Nanobody variants against a bacterial pyrophosphokinase

The target is 2-amino-4-hydroxy-6-hydroxymethyldihydropteridine pyrophosphokinase from Bacteroides graminisolvens.

Target sequence: MNTCIICLGSNDGREQNLQLARERLTEIYPSVRFSEAYLTAAEGLQNPSPFLNQVAVVHTRQTAHEVRATLKELEREAGRLPAHKQLEVIKLDADLLQFNDRVLKPADMQRSYVQRGMAQVMTNE

Starting nanobody, numbered sequentially rather than by an antibody scheme: QLQLVESGGGLVQAGGSMRLSCAASRNITYFFMGWHRQAPGKQRELVAKIYFSITDYADSVKGRFTISRDNTKNTVYLQMNSLKVEDTAVYYCAAQEAWWRWDYWGQGTQVTVSS

In silico complex, binder last:
């Protein structure tokens, strides 16, 4: 069984799209646990809409590649389109940050909302 | 694999201070690290834990103990101040890798607080 750390983010339809993501991840990965959601300011974007972010932890037999494929499909289900990139509209980002002890996104792991989310979901024993 | 080695324990008078160290065999940046203790005849208990800069403490040690880490030295510390006889225990360094459990343990260091 593999432990996967996922970060969800949205700056458009934030509540609705994170709710969709939570429901779908729960269907796909019954073991999933979610942190609280954290609202953060947009940085480096012309679109000032804030992001709502949430950490998820899943246990799965899938490989990292299979998990990424699942997350890409989730983004498409939330209505992500290529034209949204130019508008800086993020209906849903779903990123695999860590797979077992392998950190895939070290820069993201330095963000406070990721660290706080991780602490919520990884220490409830 | 991660190996943990504690040091810094010993005898100290009540009201005194002591600093424990835990040397890790590899980088611990992304690990949840913690200190546990086991007093004679008691079950092992979590004393303090740290993940990045986020810390948490058992109620019995809040305000007296401070956990910290130096990732460049792969080391975790427990600063223990205002020690009480009740703090007498074997102290263990531990790390979480997998889902919700402490997977790696040191062999422990004895702390004895005399009145």
């Amino acid at each position: 069984m593999n432990t996967c750390i996922i970060c969800l983010g949205s700056n458009d339809g934030r509540e609705q799209n994170l709710q969709l993501a939570r429901e779908r991840l729960t269907e796909i990965y019954p073991s999933v646990r979610f942190s609280e959601a954290y609202l953060t300011a947009a940085e480096g974007l012309q679109n000032p809409s804030p992001f709502l972010n949430q950490v998820a932890v899943v246990h799965t037999r899938q490989t990292a590649h299979e998990v990424r494929a699942t997350l890409k499909e989730l983004e498409r289900e939330a209505g992500r389109l290529p034209a949204h990139k130019q508008l800086e509209v993020i209906k849903l980002d779903a990123d695999l940050l860590q797979f077992n002890d392998r950190v895939l996104k070290p820069a993201d792991m330095q963000r406070s909302y990721v660290q706080r989310g991780m602490a919520q979901v990884m220490t409830n024993e | 694999q991660l190996q943990l080695v504690e040091s810094g324990g010993g005898l100290v008078q009540a009201g005194g201070s002591m600093r424990l160290s835990c040397a890790a065999s590899r980088n611990i940046t992304y690990f949840f690290m913690g200190w546990h203790r086991q007093a004679p005849g008691k079950q092992r208990e979590l004393v303090a834990k740290i993940y990045f800069s986020i810390t948490d403490y058992a109620d019995s040690v809040k305000g007296r103990f401070t956990i910290s880490r130096d990732n460049t030295k792969n080391t975790v510390y427990l600063q223990m101040n205002s020690l009480k006889v009740e703090d007498t225990a074997v102290y263990y360094c531990a790390a979480q890798e997998a889902w919700w459990r402490w997977d790696y343990w040191g062999q422990g260091t004895q702390v004895t607080v005399s009145s």

Every structure and effect described here comes from computational prediction, not measurement.

Step 1. Is binding to the target diminished in the nanobody's Tyr30Val variant?

Prediction: Yes, diminished. In the starting design, Tyr30 of CDR1 rests against target Val103 and Met109. The variant cannot be placed reliably on the target, perhaps because valine is too short to reach this hydrophobic patch. The starting design remains the incumbent, the best so far and the basis for the next mutation.

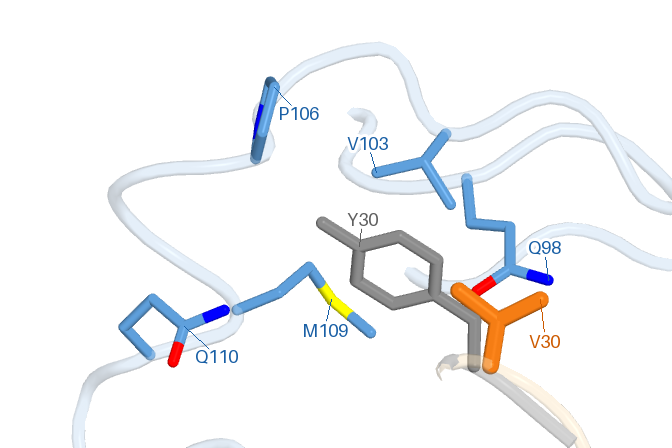
Tyr30Val on the earlier design's pose, with the old side chain gray, the new one orange, and target residues including Val103 and Met109 blue. In every panel, a dashed line is a polar contact in that particular model; the text follows the consensus of the predictions, so the two can differ.

Step 2. Is Glu97Ser expected to be affinity-enhancing or affinity-reducing?

Prediction: Expected to be enhancing. Glu97 in CDR3 presses against target Asp101, bringing two negative charges together. Serine only grazes target Met122, while neighbouring binder Ala98 gains contact with target Asn100. Relief of charge repulsion is the likely benefit. Glu97Ser is carried forward.

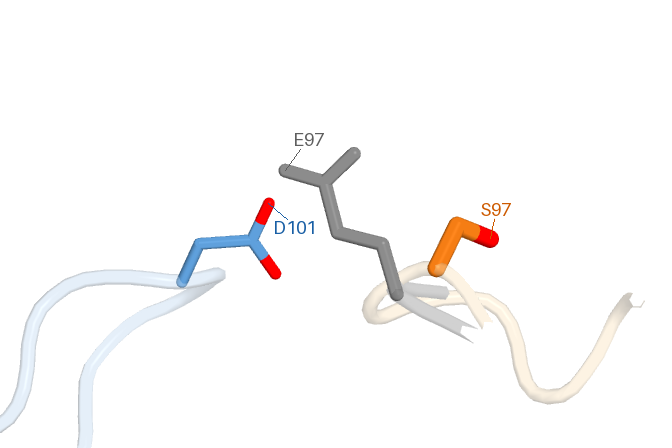
Glu97Ser beside target Asp101.

Step 3. In what direction, if any, would Phe52Met + Ser97Asp move binding to the target?

Prediction: Sharply downward. In the incumbent, Phe52 of CDR2 lies against target Gln115 and Ser97 skims target Met122; the variant has no dependable binding pose. Aspartate may restore the repulsion with target Asp101, but an aromatic ring disappears at the same time, so the two effects cannot be separated here. Neither mutation is kept.

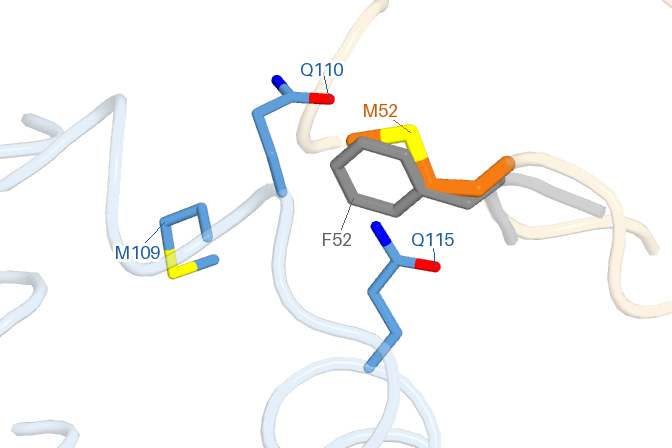
Phe52Met on the earlier design's pose, near target Met109, Gln110 and Gln115.

Step 4. Is binding diminished in the Lys49Ala variant?

Prediction: Yes, greatly diminished. Lys49 in CDR2 donates a hydrogen bond to target Asn124. Alanine has neither the reach nor the polar tip to do so, and the variant's position on the target becomes uncertain. Lysine stays.

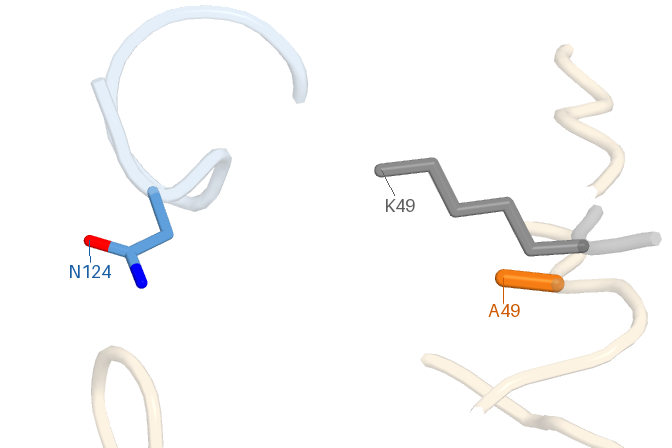
Lys49Ala with target Asn124.

Step 5. Is Ala98Val + Trp99Leu expected to enhance or reduce affinity?

Prediction: Expected to do neither. In CDR3, Val98 preserves alanine's backbone hydrogen bond to target Thr3 and its contact with target Asn100, and adds packing against Thr3. Leu99 gives up tryptophan's contacts with target Met1 and His59 and only brushes Thr3. The large ring seems dispensable in this setting, unless valine offsets its loss. The incumbent is unchanged.

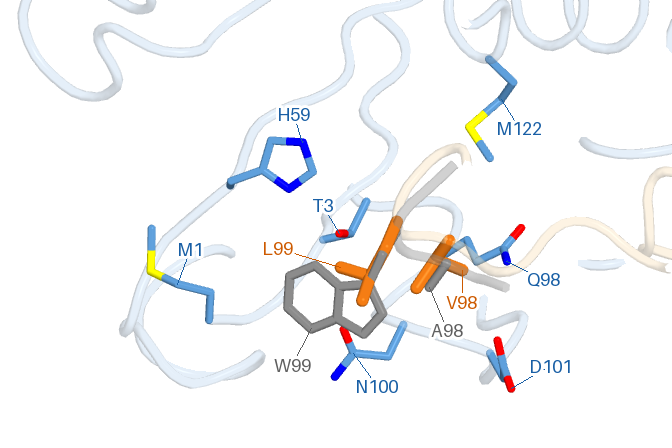
Ala98Val + Trp99Leu among target Met1, Thr3, His59 and Asn100.

Step 6. In what direction, if any, would Lys49Arg move binding?

Prediction: No direction; it stays about level. Arginine loses the hydrogen bond to target Asn124 and makes only glancing contact with target Ala119, Met122 and Thr123. That bond alone therefore cannot explain the alanine result. Length or positive charge, which lysine and arginine share, may matter more. Lys49 is retained.

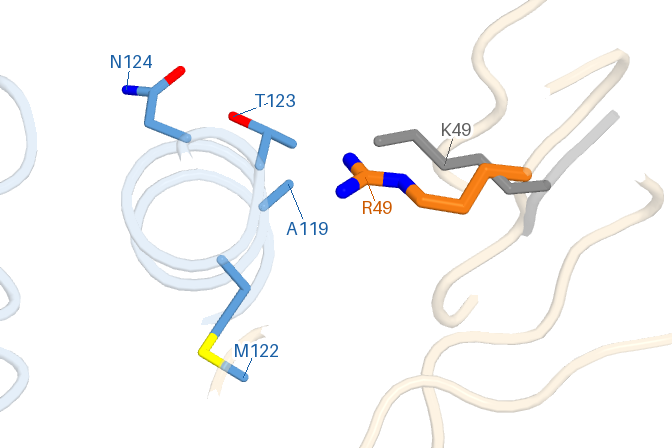
Lys49Arg near target Ala119, Met122, Thr123 and Asn124.

Step 7. Is binding diminished in the Tyr51Pro + Ile54Tyr variant?

Prediction: Yes, severely. Both original CDR2 residues lie along a target helix, Tyr51 against its Gln115 and Met118, and Ile54 against its Gln115, Arg116 and Ala119. No convincing pose emerges for the variant. Proline could distort the backbone and tyrosine could crowd the helix, but neither is tested alone. Both are dropped.

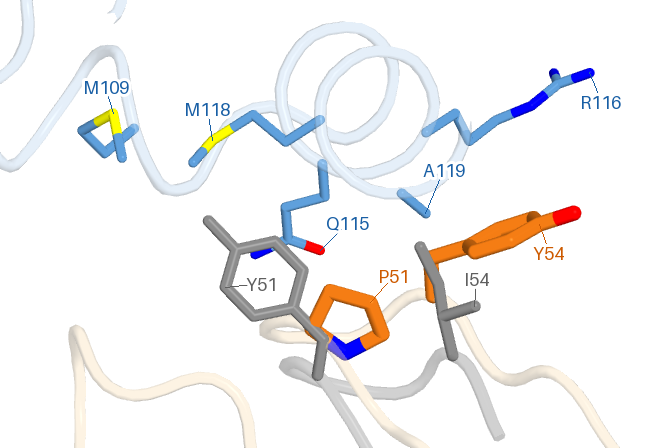
Tyr51Pro + Ile54Tyr with target Gln115, Arg116, Met118 and Ala119.

Step 8. Is Ala98Val alone expected to be affinity-enhancing or affinity-reducing?

Prediction: Expected to be neither. Valine keeps the contact with target Asn100 and leans on target Thr3, this time without the backbone hydrogen bond to it. A little extra bulk appears tolerable here but brings no advantage, so Ala98 stays.

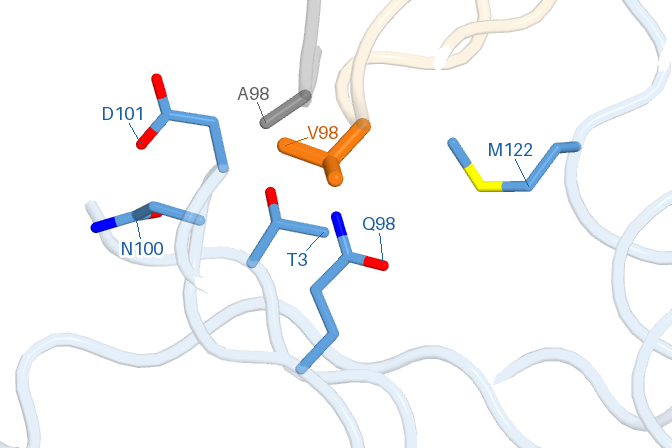
Ala98Val near target Thr3 and Asn100.

Step 9. Which way, if at all, would Trp99Tyr + Tyr104Arg move binding?

Prediction: Downward. Trp99 sits against target Met1 and His59, whereas tyrosine scarcely reaches target Met1 and Thr3. Farther along CDR3, Tyr104 lightly touches target Asp101, and arginine finds no lasting partner despite that nearby acid. Either mutation could account for the decline, and neither is adopted.

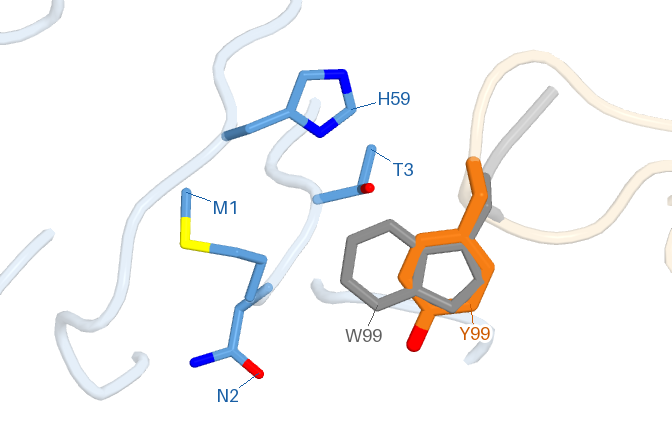
Trp99Tyr beside target Met1, Asn2, Thr3 and His59.

Step 10. Is binding diminished in the Phe52Ser variant?

Prediction: Yes, greatly diminished. Phenylalanine offers a broad, flat face to target Gln115, which a small polar serine cannot supply. The variant has no trustworthy pose, suggesting that this modest-looking contact helps seat the nanobody. Phe52 stays.

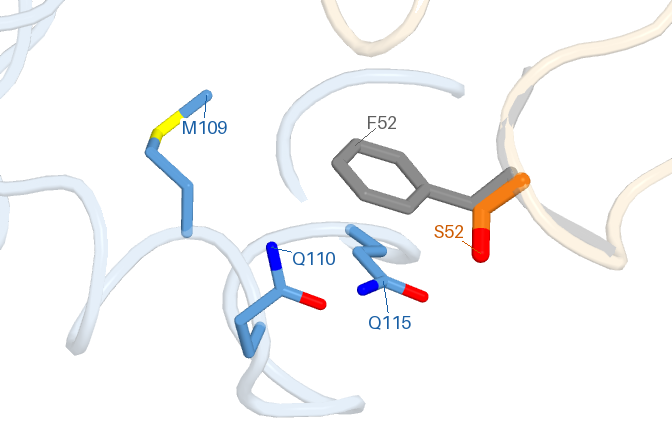
Phe52Ser on the earlier design's pose, with target Met109, Gln110 and Gln115.

Step 11. Is Trp100Val expected to enhance or reduce affinity?

Prediction: Expected to enhance it. Trp100 in CDR3 touches target Arg33, Val57, His59 and Met122, and valine retains only His59. Elsewhere, however, binder Lys49 gains packing with target Met122, binder Gln96 meets target Thr123, and binder Trp99 forms a backbone hydrogen bond to target Arg33, although binder Ala98 leaves target Asn100. The smaller side chain may let the loop settle more favorably. Trp100Val joins Glu97Ser in the incumbent.

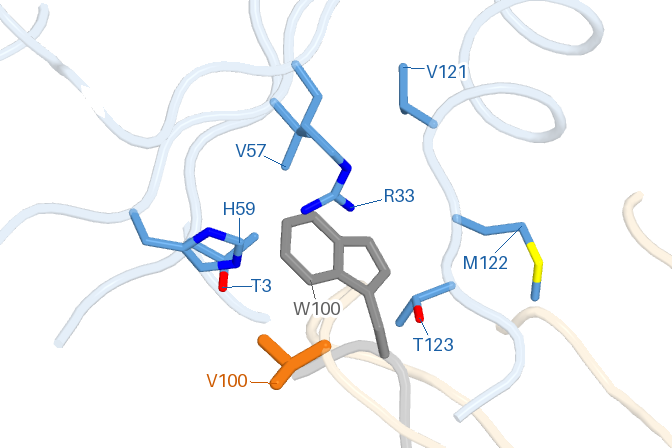
Trp100Val among target Arg33, Val57, His59 and Met122.

Step 12. In what direction, if any, would Trp99Ser move binding?

Prediction: Steeply downward. Trp99 now lies against target Met118, Val121 and Met122, with hydrogen bonds to target Arg33 and the Met118 backbone. Serine merely skims target Met122 and Thr123. Some contacts form elsewhere, but the packing gained in step 11 disappears, as does a salt bridge from binder Arg26 to target Asp101. Position 99 appears to need hydrophobic bulk in this arrangement, and the incumbent stands.

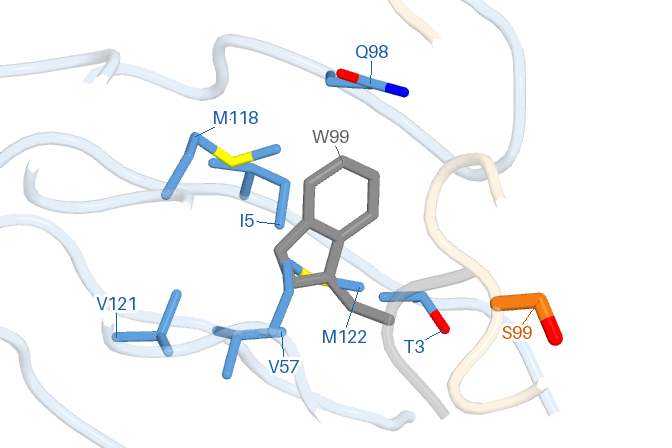
Trp99Ser with target Ile5, Val57, Met118, Val121 and Met122.

Step 13. Is binding diminished in the Gln96Thr + Trp99Leu variant?

Prediction: No; it is enhanced. In CDR3, Thr96 trades glutamine's packing and hydrogen bond with target Thr123 for contact with target Met122. Leu99 loses tryptophan's hydrogen bonds but nestles among target Ile5, Val57, Met118 and Met122, while its backbone bonds to Thr123. In CDR1, Tyr30 gains target Pro106 and a hydrogen bond to target Gln110, and Phe31 meets target Asp101. Binder Lys49 and Ala98 lose their respective links to target Met122 and Thr3.

Leucine plausibly suits this hydrophobic patch, which it does not occupy in step 5, but the credit belongs to the pair. Both mutations are carried forward.

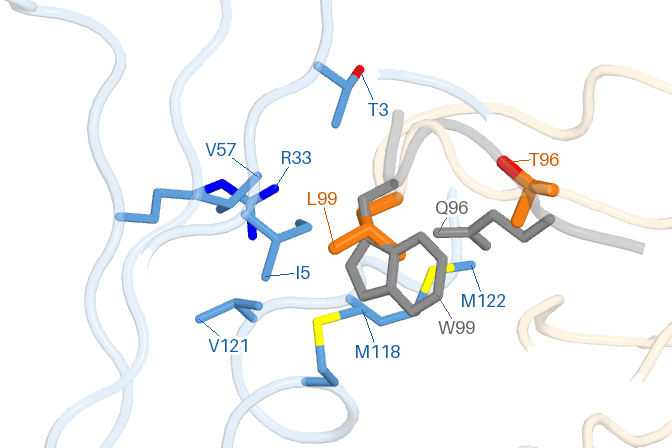
Gln96Thr + Trp99Leu among target Ile5, Val57, Met118 and Met122.

Step 14. Is Ala98Tyr + Tyr104Asn expected to be affinity-enhancing or affinity-reducing?

Prediction: Expected to be strongly reducing. In the incumbent, the Ala98 backbone hydrogen-bonds to target His59, and Tyr104 to target Asp101. Both bonds vanish: Tyr98 rests on target Thr3 and Asn100, and Asn104 has no stable contact. The CDR1 gains of step 13 also go. Excess bulk at 98, lost reach at 104, or both may be responsible. Neither mutation is kept.

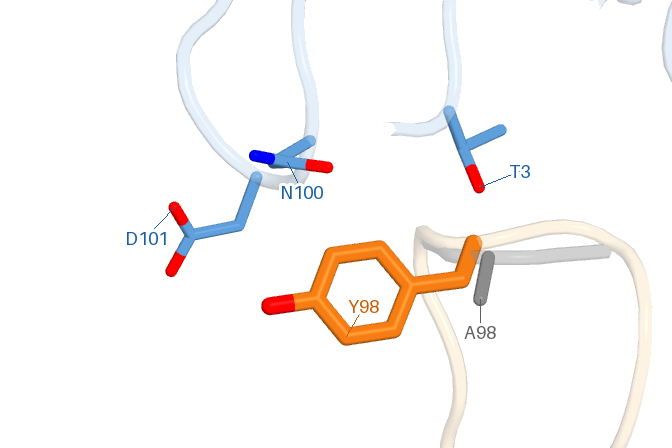
Ala98Tyr near target Thr3, Asn100 and Asp101.

Step 15. Which way, if at all, would Ser97Pro move binding?

Prediction: Far downward. Ser97 now hydrogen-bonds to target Asp101. Proline touches target Asn100 and Asp101, but cannot donate a hydrogen bond and restricts the backbone. Contacts shift across the interface, with binder Ala98 losing its bond to target His59. New packing apparently cannot make up for these losses, so serine stays.

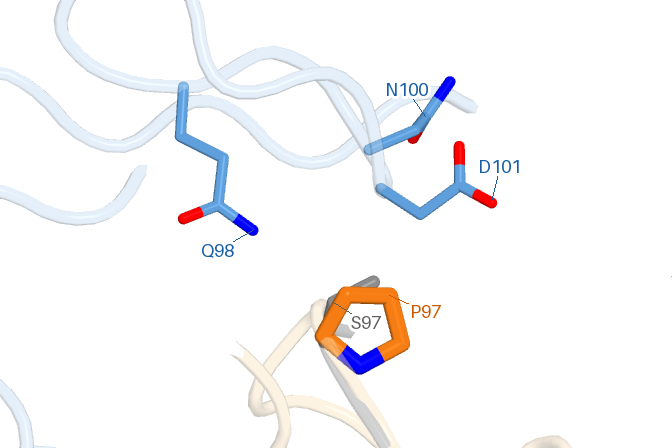
Ser97Pro beside target Gln98, Asn100 and Asp101.

Step 16. Is binding diminished in the Tyr30Ser variant?

Prediction: Yes, greatly. Tyr30 covers target Val103, Pro106 and Met109 and hydrogen-bonds to target Gln110. Serine makes only faint contact with target Gln98, Asp101 and Val103, and hydrogen bonds in CDR3 are disrupted too. As with valine in step 1, the ring's reach and surface are probably what is missing. Tyrosine is retained.

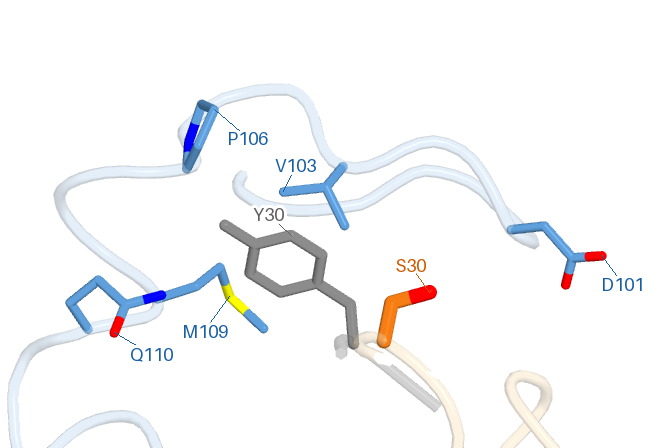
Tyr30Ser with target Val103, Pro106, Met109 and Gln110.

Step 17. Is Phe52Met alone expected to enhance or reduce affinity?

Prediction: Expected to reduce it sharply. Methionine still lies against target Gln115, and the only loss elsewhere is between binder Tyr30 and target Pro106. The contacts do not explain so large a drop, though together with Phe52Ser it suggests a preference for a rigid aromatic ring. Phe52 stays.

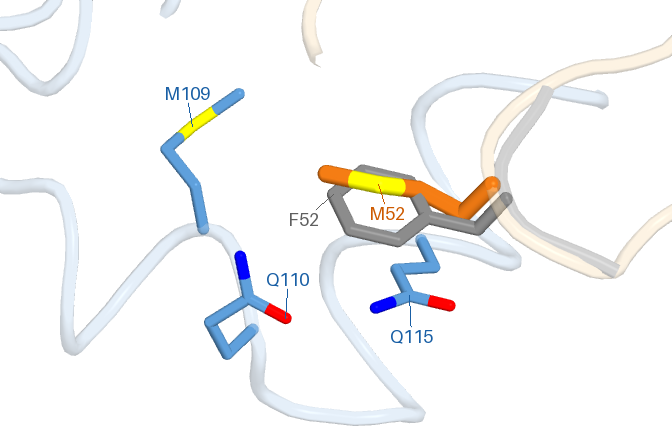
Phe52Met near target Met109, Gln110 and Gln115.

Step 18. In what direction, if any, would Phe32Arg move binding?

Prediction: Sharply downward. Phe32 in CDR1 covers target Met118, Ala119 and Met122. Arginine keeps only Met122 and adds a hydrogen bond to the backbone of target Thr123, while binder Tyr30 and Phe31 lose their gains from step 13. A charged group is probably a poor match for this nonpolar surface. The mutation is not kept.

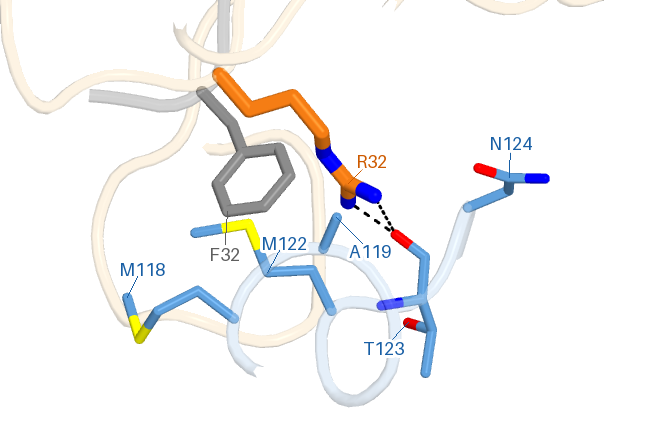
Phe32Arg among target Met118, Ala119, Met122 and Thr123.

The best design overall carries Gln96Thr + Glu97Ser + Trp99Leu + Trp100Val. It is predicted to bind far better than the starting nanobody, and its interface is modelled with confidence.

Final sequence: QLQLVESGGGLVQAGGSMRLSCAASRNITYFFMGWHRQAPGKQRELVAKIYFSITDYADSVKGRFTISRDNTKNTVYLQMNSLKVEDTAVYYCAATSALVRWDYWGQGTQVTVSS

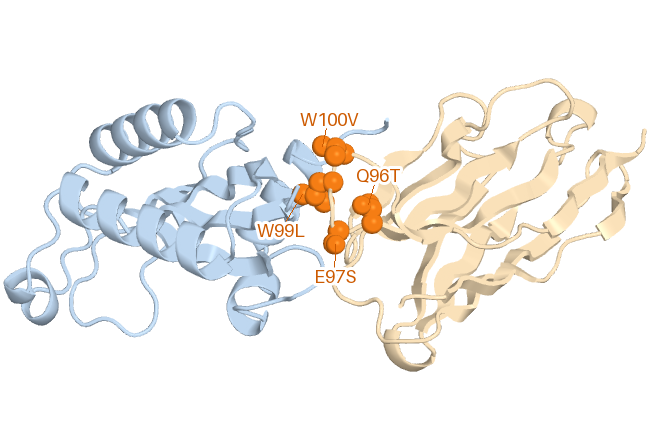
The whole final complex, with the target pale blue, the binder pale orange, and side chains that differ from the start as orange spheres.

Against this target, the predictions favor aromatic side chains in CDR1 and CDR2: Tyr30 across target Val103, Pro106 and Met109, Phe32 over target Met118, Ala119 and Met122, and Phe52 against target Gln115. Binder Tyr51 and Ile54 line the same helix as Phe52, though they are tested only together. Binder position 49 does well with a long, positively charged residue, either lysine or arginine.

In CDR3, the predictions favor a small, uncharged hydrogen-bond donor at 97 beside target Asp101, a small residue at 98, and valine over tryptophan at 100. With that valine in place, position 99 needs a substantial hydrophobic side chain near target Met118 and Met122, and leucine paired with Thr96 fares best. They argue against an acid or proline at binder position 97, arginine at 32, methionine in place of the ring at 52, and small side chains at 30, 49, 52 or 99.